User: The target is ribosome-binding factor A from Pseudomonadota.

Target sequence: MSKNRPPSQRQLKAGELIRRALSEILAKENIRDPDLQGVSVTISEVRASPDLKHAIVYAAPLGGGDAEKTVKALQRCGSFLRGRLGKEMEMKSTPRLKFVADTSFDTAEDMQRLLNQPQVKQDLGKEY

Starting minibinder: MKSFEELFEAAVNGEDGGEAQIELIYLVSDFLEEKKKQGLLDESEQKWLNILRLFRKHPEVFERLSRRQKRFLFYTLRYKFGKEVEEWQQ

Structure prediction before any mutation:
């Protein structure tokens, strides 16, 4: 058994289907949690477990919001979101959702820092 | 001519090729280049233009980003520039 192997095509497909469905649900539903009011939430990736019973959802607020606060709010709404996900998808069973803060970037400076990581920087120089 | 929103949807939801992703990079950079020619580009926008120029000149740098990072990039570009690009396209 290979715990560190890449995800299967079925896991990748499930993750992508969940990402699309959650993105639509969050865009269209009026979620009443005060920490989600007025917050533009983006779902950048969903990673399904091998048995498809669990999914890790990478989420973040856009525009400089508090990522941990947003993720905690999403987790509080987890049962509601899972229920809506079940209605949107024709899966044998709907996975349980764990929301994780995506700590990527919100600004050009953040992206520049990412691009300056050693494994990315080696071929670029300082042109930009 | 594809609108910003059409390219954005294909870029974040697209399953093959990455063609819409590259087209979106070109669309936003073309808008920022035009804004620069008009003397309207601020410092933050110049930094974004430099990043997009890098991706145009060296697509392999963009392709090294993970799928998650690419999506976050496109959401960020829509948040910052989507409305202006749509208006610029008409």
């Amino acid at each position: 058994m290979s715990k560190n192997r890449p995800p299967s095509q079925r896991q990748l497909k499930a993750g992508e289907l969940i990402r699309r469905a959650l993105s639509e649900i969050l865009a269209k539903e009026n979620i009443r949690d005060p920490d989600l009011q007025g917050v533009s939430v983006t779902i950048s990736e969903v990673r399904a477990s091998p048995d498809l019973k669990h999914a890790i959802v990478y989420a973040a607020p856009l525009g400089g919001g508090d990522a941990e606060k947003t993720v905690k709010a999403l987790q509080r709404c987890g049962s509601f979101l899972r229920g809506r996900l079940g209605k949107e998808m024709e899966m044998k069973s709907t996975p349980r959702l764990k929301f994780v803060a995506d700590t990527s970037f919100d600004t050009a400076e953040d992206m520049q820092r990412l691009l300056n990581q050693p494994q990315v920087k080696q071929d670029l120089g300082k042109e930009y | 001519m594809k609108s910003f929103e059409e390219l954005f949807e294909a870029a974040v939801n697209g399953e093959d090729g990455g063609e819409a992703q590259i087209e979106l990079i070109y669309l936003v950079s073309d808008f920022l280049e035009e804004k620069k020619k008009q003397g309207l580009l601020d410092e933050s926008e110049q930094k974004w233009l430099n990043i997009l120029r890098l991706f145009r000149k060296h697509p392999e740098v963009f392709e090294r980003l993970s799928r998650r990072q690419k999506r976050f990039l496109f959401y960020t570009l829509r948040y910052k520039f989507g409305k202006e690009v749509e208006e610029w396209q008409q």

All structures and binding outcomes here are predicted from modeled complexes, not measured.

The binder's W48, in helix 3, rests against target T107, A108 and M111. In what direction, if any, would W48S move binding?

Reply: Downward, by prediction, and the binder cannot be placed reliably. Serine is probably too small and polar to cover that patch. The starting design remains the template, the best so far.

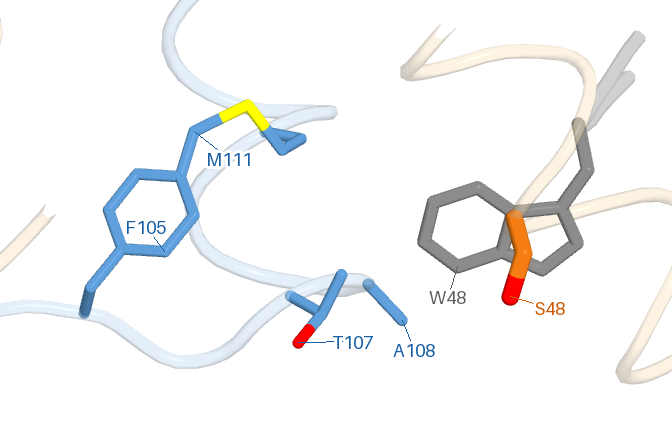
W48S near target T107, A108 and M111, with the old side chain gray, the new one orange and target residues blue. Here and below, any dashes link polar atoms that lie close in one sampled model; the text follows the consensus of the predictions, so the two can differ.

User: Binder N50 touches target Y128, and loop residue L65 grazes target M111 and L114. Quick sanity check on N50F/L65E: gain, loss, or wash?

Reply: A predicted loss, with the binder's placement uncertain. A charge beside nonpolar residues may be costly, but the two mutations cannot be separated.

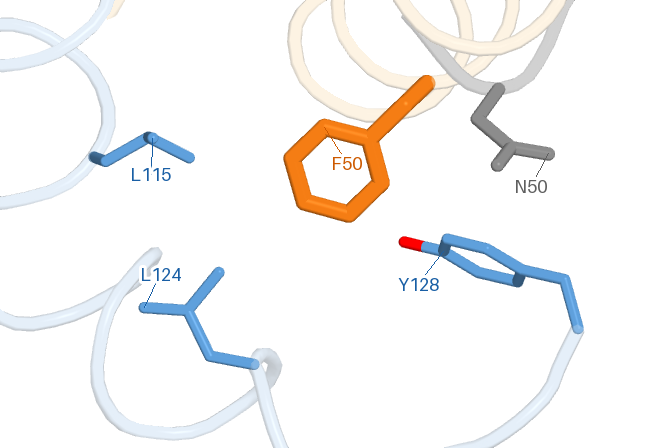
N50F with target L115, L124 and Y128.

User: Next to N50, binder I51 lies against target A108, M111 and Q112. Is the binder improved by N50I/I51T?

Reply: It appears not; predicted binding is about the same, so the template stays. No dependable arrangement emerges to explain why.

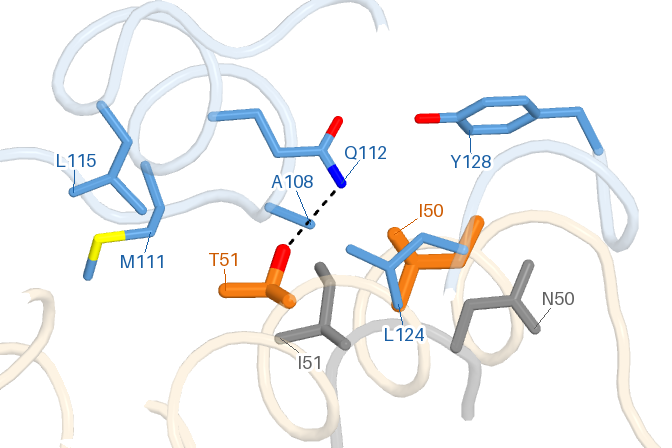
N50I/I51T with target A108, M111, Q112 and Y128.

User: The binder's S44, in helix 3, just brushes target A108. Which way would S44R move binding?

Reply: Downward, in the prediction. The complex is too uncertain to show a cause, though arginine may be too bulky here.

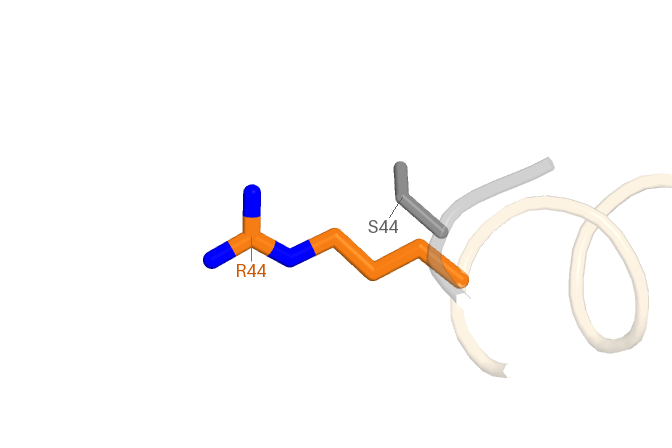
S44R, with no target residue close enough to draw.

User: Binder R64, in helix 4, pairs with target D123. R68, in helix 5, meets target S44, E45 and Y58 and forms a salt bridge with D102. R64H/R68M: gain, loss, or wash?

Reply: A computed loss, without a trustworthy binding geometry. Both mutations remove a positive charge facing an acid, so either could be responsible.

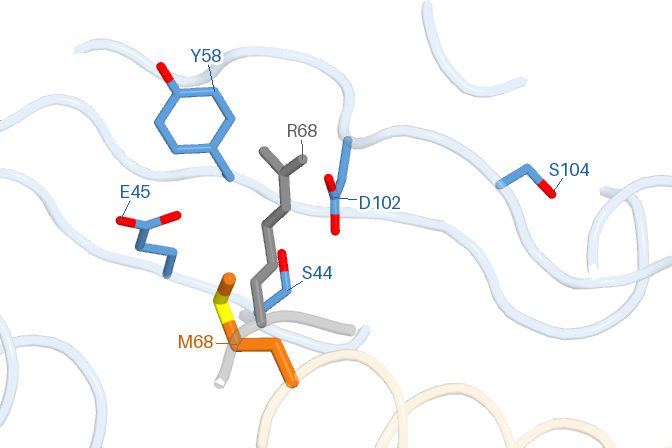
R68M with target S44, E45, Y58 and D102.

User: Binder R71, in helix 5, pairs with target E16, lies against R19 and S44, and hydrogen bonds to the S44 backbone. Does R71W improve the binder?

Reply: It appears not; predicted binding worsens and the placement is unresolved. Tryptophan cannot keep the salt bridge, which probably matters.

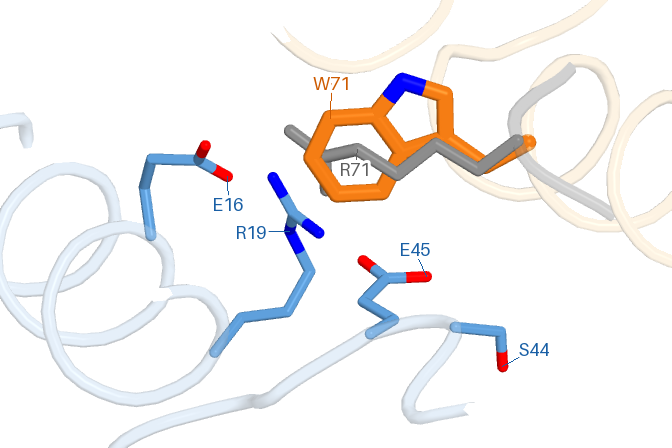
R71W with target E16, R19 and S44.

User: In the same helix, binder R67 also pairs with target E16, while Q69 skims target S104, F105 and L114. Where would R67Y/Q69W take binding?

Reply: Downward, as modeled, with no clear docking. Lost charge or added bulk could each explain it.

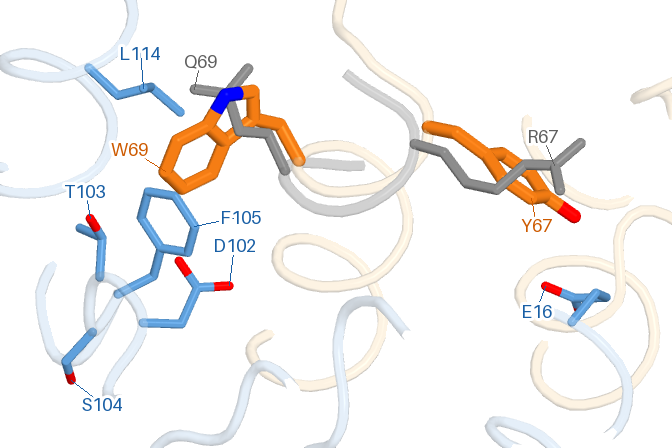
R67Y/Q69W with target E16, S104, F105 and L114.

User: What about R68M alone, replacing the arginine that pairs with target D102: gain, loss, or wash?

Reply: A predicted loss, so this mutation hurts even without R64H. The geometry is uncertain, but methionine offers length without charge, suggesting that the charge counts.

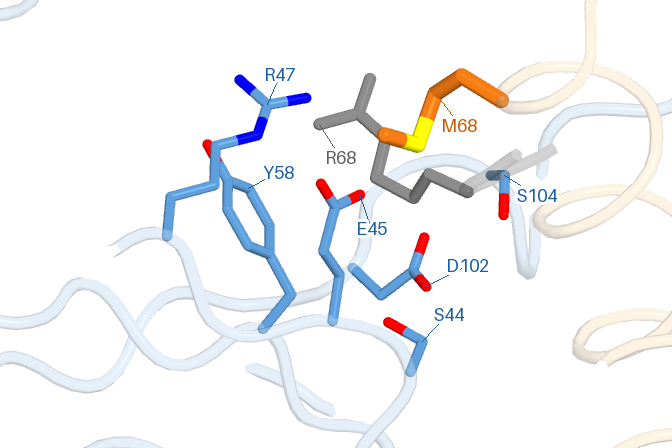
R68M with target E45, R47, Y58 and D102.

User: R68 also sits near the like charge of target R47. Is the binder improved by R68I?

Reply: It appears not; computed binding worsens, again without a reliable placement. Both neutral replacements suggest that pairing with D102 outweighs any repulsion from R47.

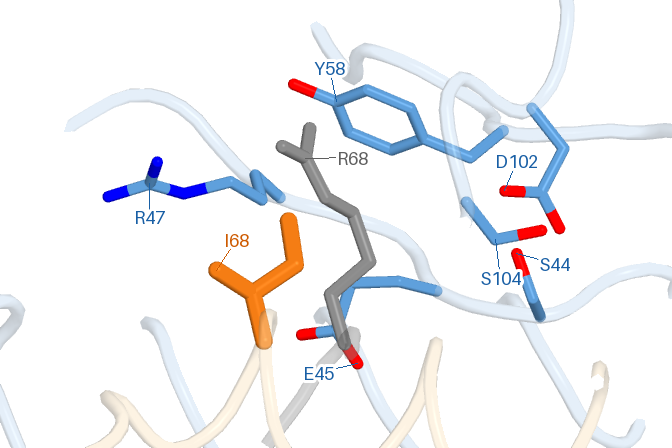
R68I with target E45, R47, Y58 and D102.

User: Binder F72, in helix 5, nestles among target A60, L62, D102, S104 and F105. In what direction would F72K move binding?

Reply: Upward, by a large predicted margin, and this design becomes the template. K72 forms salt bridges with target D102 and D106, hydrogen bonds to the backbone of D102 and F105, and still touches F105. The site apparently suits lysine, whose carbon chain can lie along a ring while its charged tip satisfies acids and backbone oxygens that phenylalanine cannot.

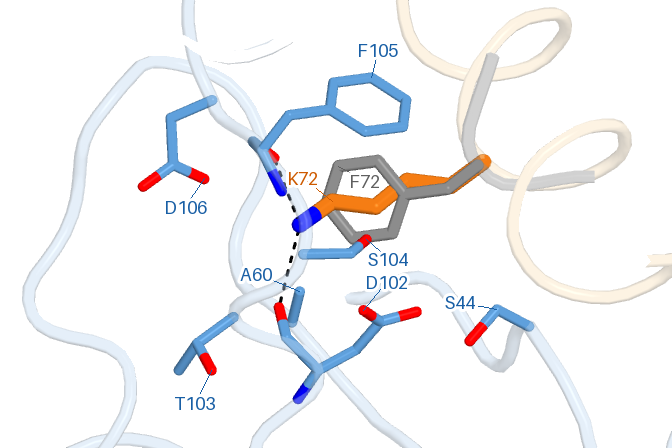
F72K with target D102, F105 and D106.

User: One turn along, binder Y75 leans on target T42. Quick check on Y75Q: gain, loss, or wash?

Reply: A modeled loss. Q75 hydrogen bonds to target T42 and the I43 backbone, but those bonds, competing with water, probably do not repay the ring's lost packing.

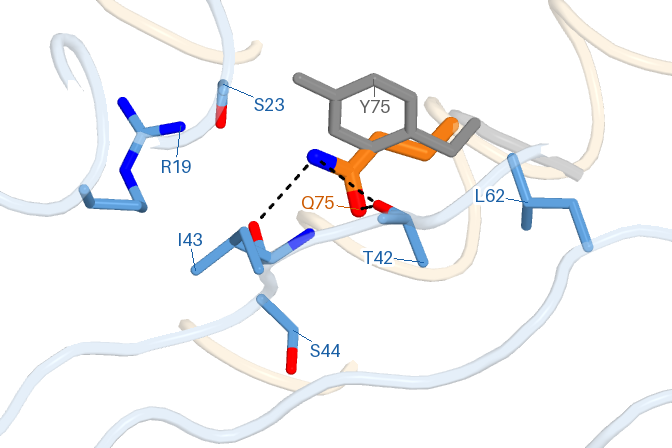
Y75Q with target T42 and I43.

User: Binder W48 now covers target F105, T107 and A108. Does W48F improve the binder?

Reply: It appears not; predicted binding is far worse. F48 holds on to A108 alone, and binder K72 loses its salt bridge with target D102. Tryptophan's larger ring may both span this patch and steady the neighboring contacts.

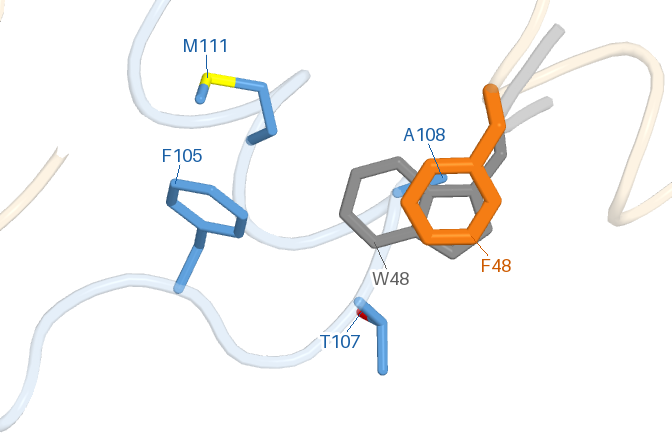
W48F with target F105, T107 and A108.

User: Binder L65 touches target M111, and R71 still engages target E16, R19 and S44. Which way would L65Y/R71K move binding?

Reply: Sharply downward, by prediction, with no credible placement. Tyrosine may crowd the loop, or lysine may miss arginine's hydrogen bonding; this design cannot tell which.

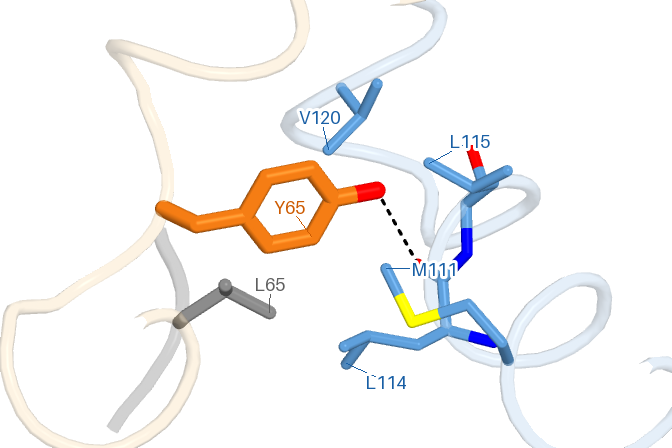
L65Y with target M111, L114 and L115.

User: And R71Y, replacing that same partner of target E16: gain, loss, or wash?

Reply: A computed loss. Y71 touches target S44 but gives up the E16 salt bridge and the backbone hydrogen bond. As with tryptophan, a ring seems a poor substitute for arginine's polar contacts.

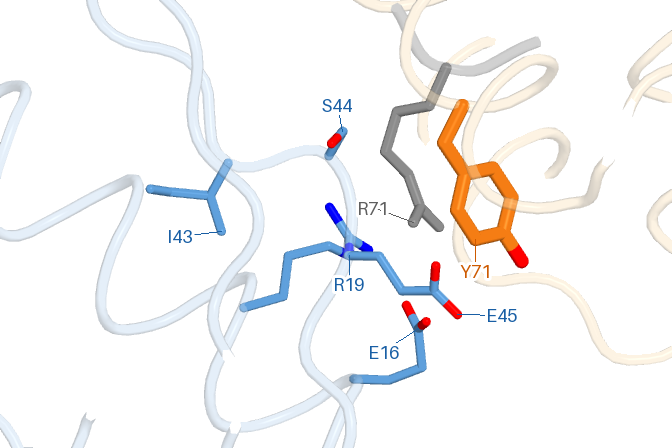
R71Y with target E16, R19 and S44.

User: Binder K57, in helix 3, pairs with target E127 in the starting design but has no lasting target contact in the template. Is the binder improved by K57E?

Reply: It appears so in the prediction, and the mutation joins F72K in the template. E57 has no lasting contact either. Elsewhere, binder R67 settles against target E16, and K72 reaches target S44 and trades its backbone bond from D102 to T103. Binder L65 leaves target M111, and R68 packs less against D102. These shifts do not clearly explain the gain.

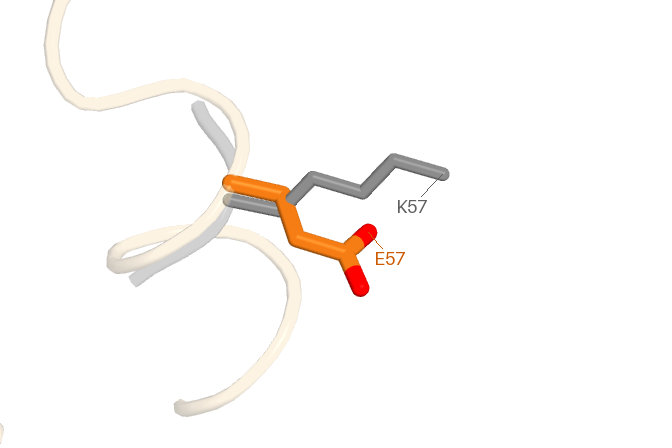
K57E, with no target residue near enough to draw.

User: Binder Q69 now touches target L114, while T76, also in helix 5, contacts target F105 and hydrogen bonds to its backbone. In what direction would Q69V/T76I move binding?

Reply: Upward, as modeled, so both enter the template. V69 and I76 each meet target F105, and I76 also touches D106. Binder R68 tucks back against target D102, and K72 bonds to the D102 and F105 backbone, releasing S44 and T103; W48 loses contact with target M111. Compact nonpolar side chains plausibly suit the F105 ring, though neither mutation can be credited alone.

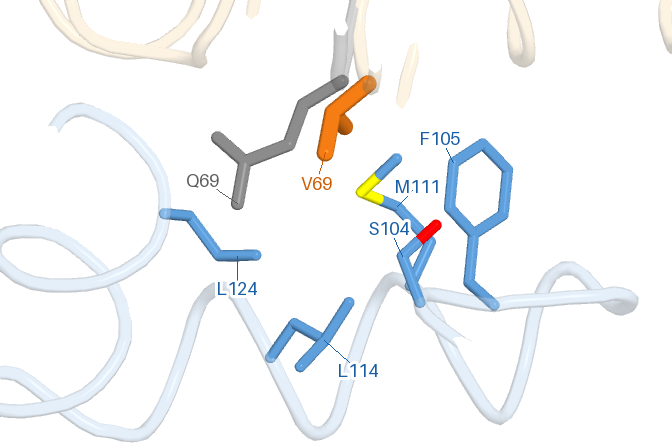
Q69V with target F105, M111 and L114.

User: Binder K47, in helix 3, forms a salt bridge with target E109, and I76 sits against target F105 and D106. K47V/I76W: gain, loss, or wash?

Reply: A predicted loss, so the template stays. V47 touches target A108 and Q112 but cannot pair with E109. W76 contacts target L62 and F105 and bonds to the D106 backbone, while binder W48 slips off target T107. The missing salt bridge or the extra bulk could be the cause.

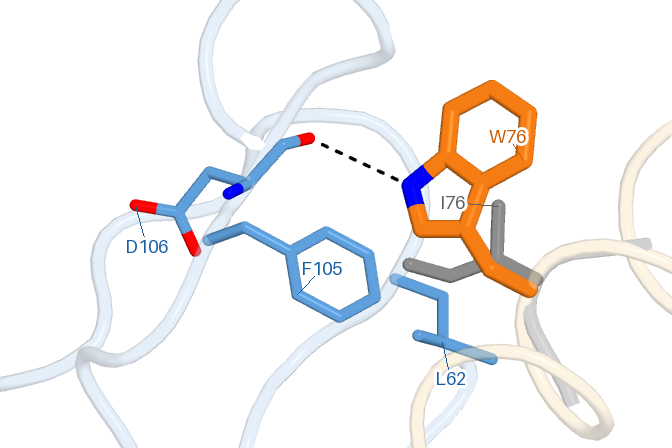
I76W with target L62, F105 and D106.

User: Which design is best overall?

Reply: The one carrying K57E/Q69V/F72K/T76I, which has a confidently modeled interface and is predicted to bind far better than the start.

Final sequence: MKSFEELFEAAVNGEDGGEAQIELIYLVSDFLEEKKKQGLLDESEQKWLNILRLFREHPEVFERLSRRVKRKLFYILRYKFGKEVEEWQQ

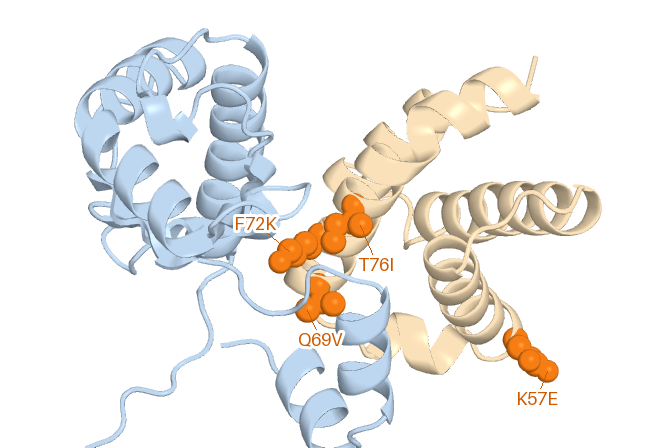
The whole final complex, with the target pale blue, the binder pale orange and side chains that differ from the start as orange spheres.

User: What does this target want from a binder?

Reply: The predictions favor positive charges on helix 5, aimed at the target's acids. Lysine at binder position 72, reaching target D102, D106 and nearby backbone, gives the largest predicted gain. Arginine is favored at 68, facing target E45 and D102, and at 71, facing target E16 and the S44 backbone. Binder R67 and K47 pair with target E16 and E109, though neither is changed in isolation.

They also favor nonpolar packing of the right size: tryptophan at binder 48 over target T107 and A108, tyrosine at 75 against target T42, and valine at 69 with isoleucine at 76 around target F105. Glutamate at binder 57 is preferred to lysine for unclear reasons.

The changes to avoid, by these predictions, are shrinking binder W48, putting nonpolar or aromatic residues in place of R68 or R71, trading the Y75 ring for glutamine's hydrogen bonds, and placing arginine at binder 44.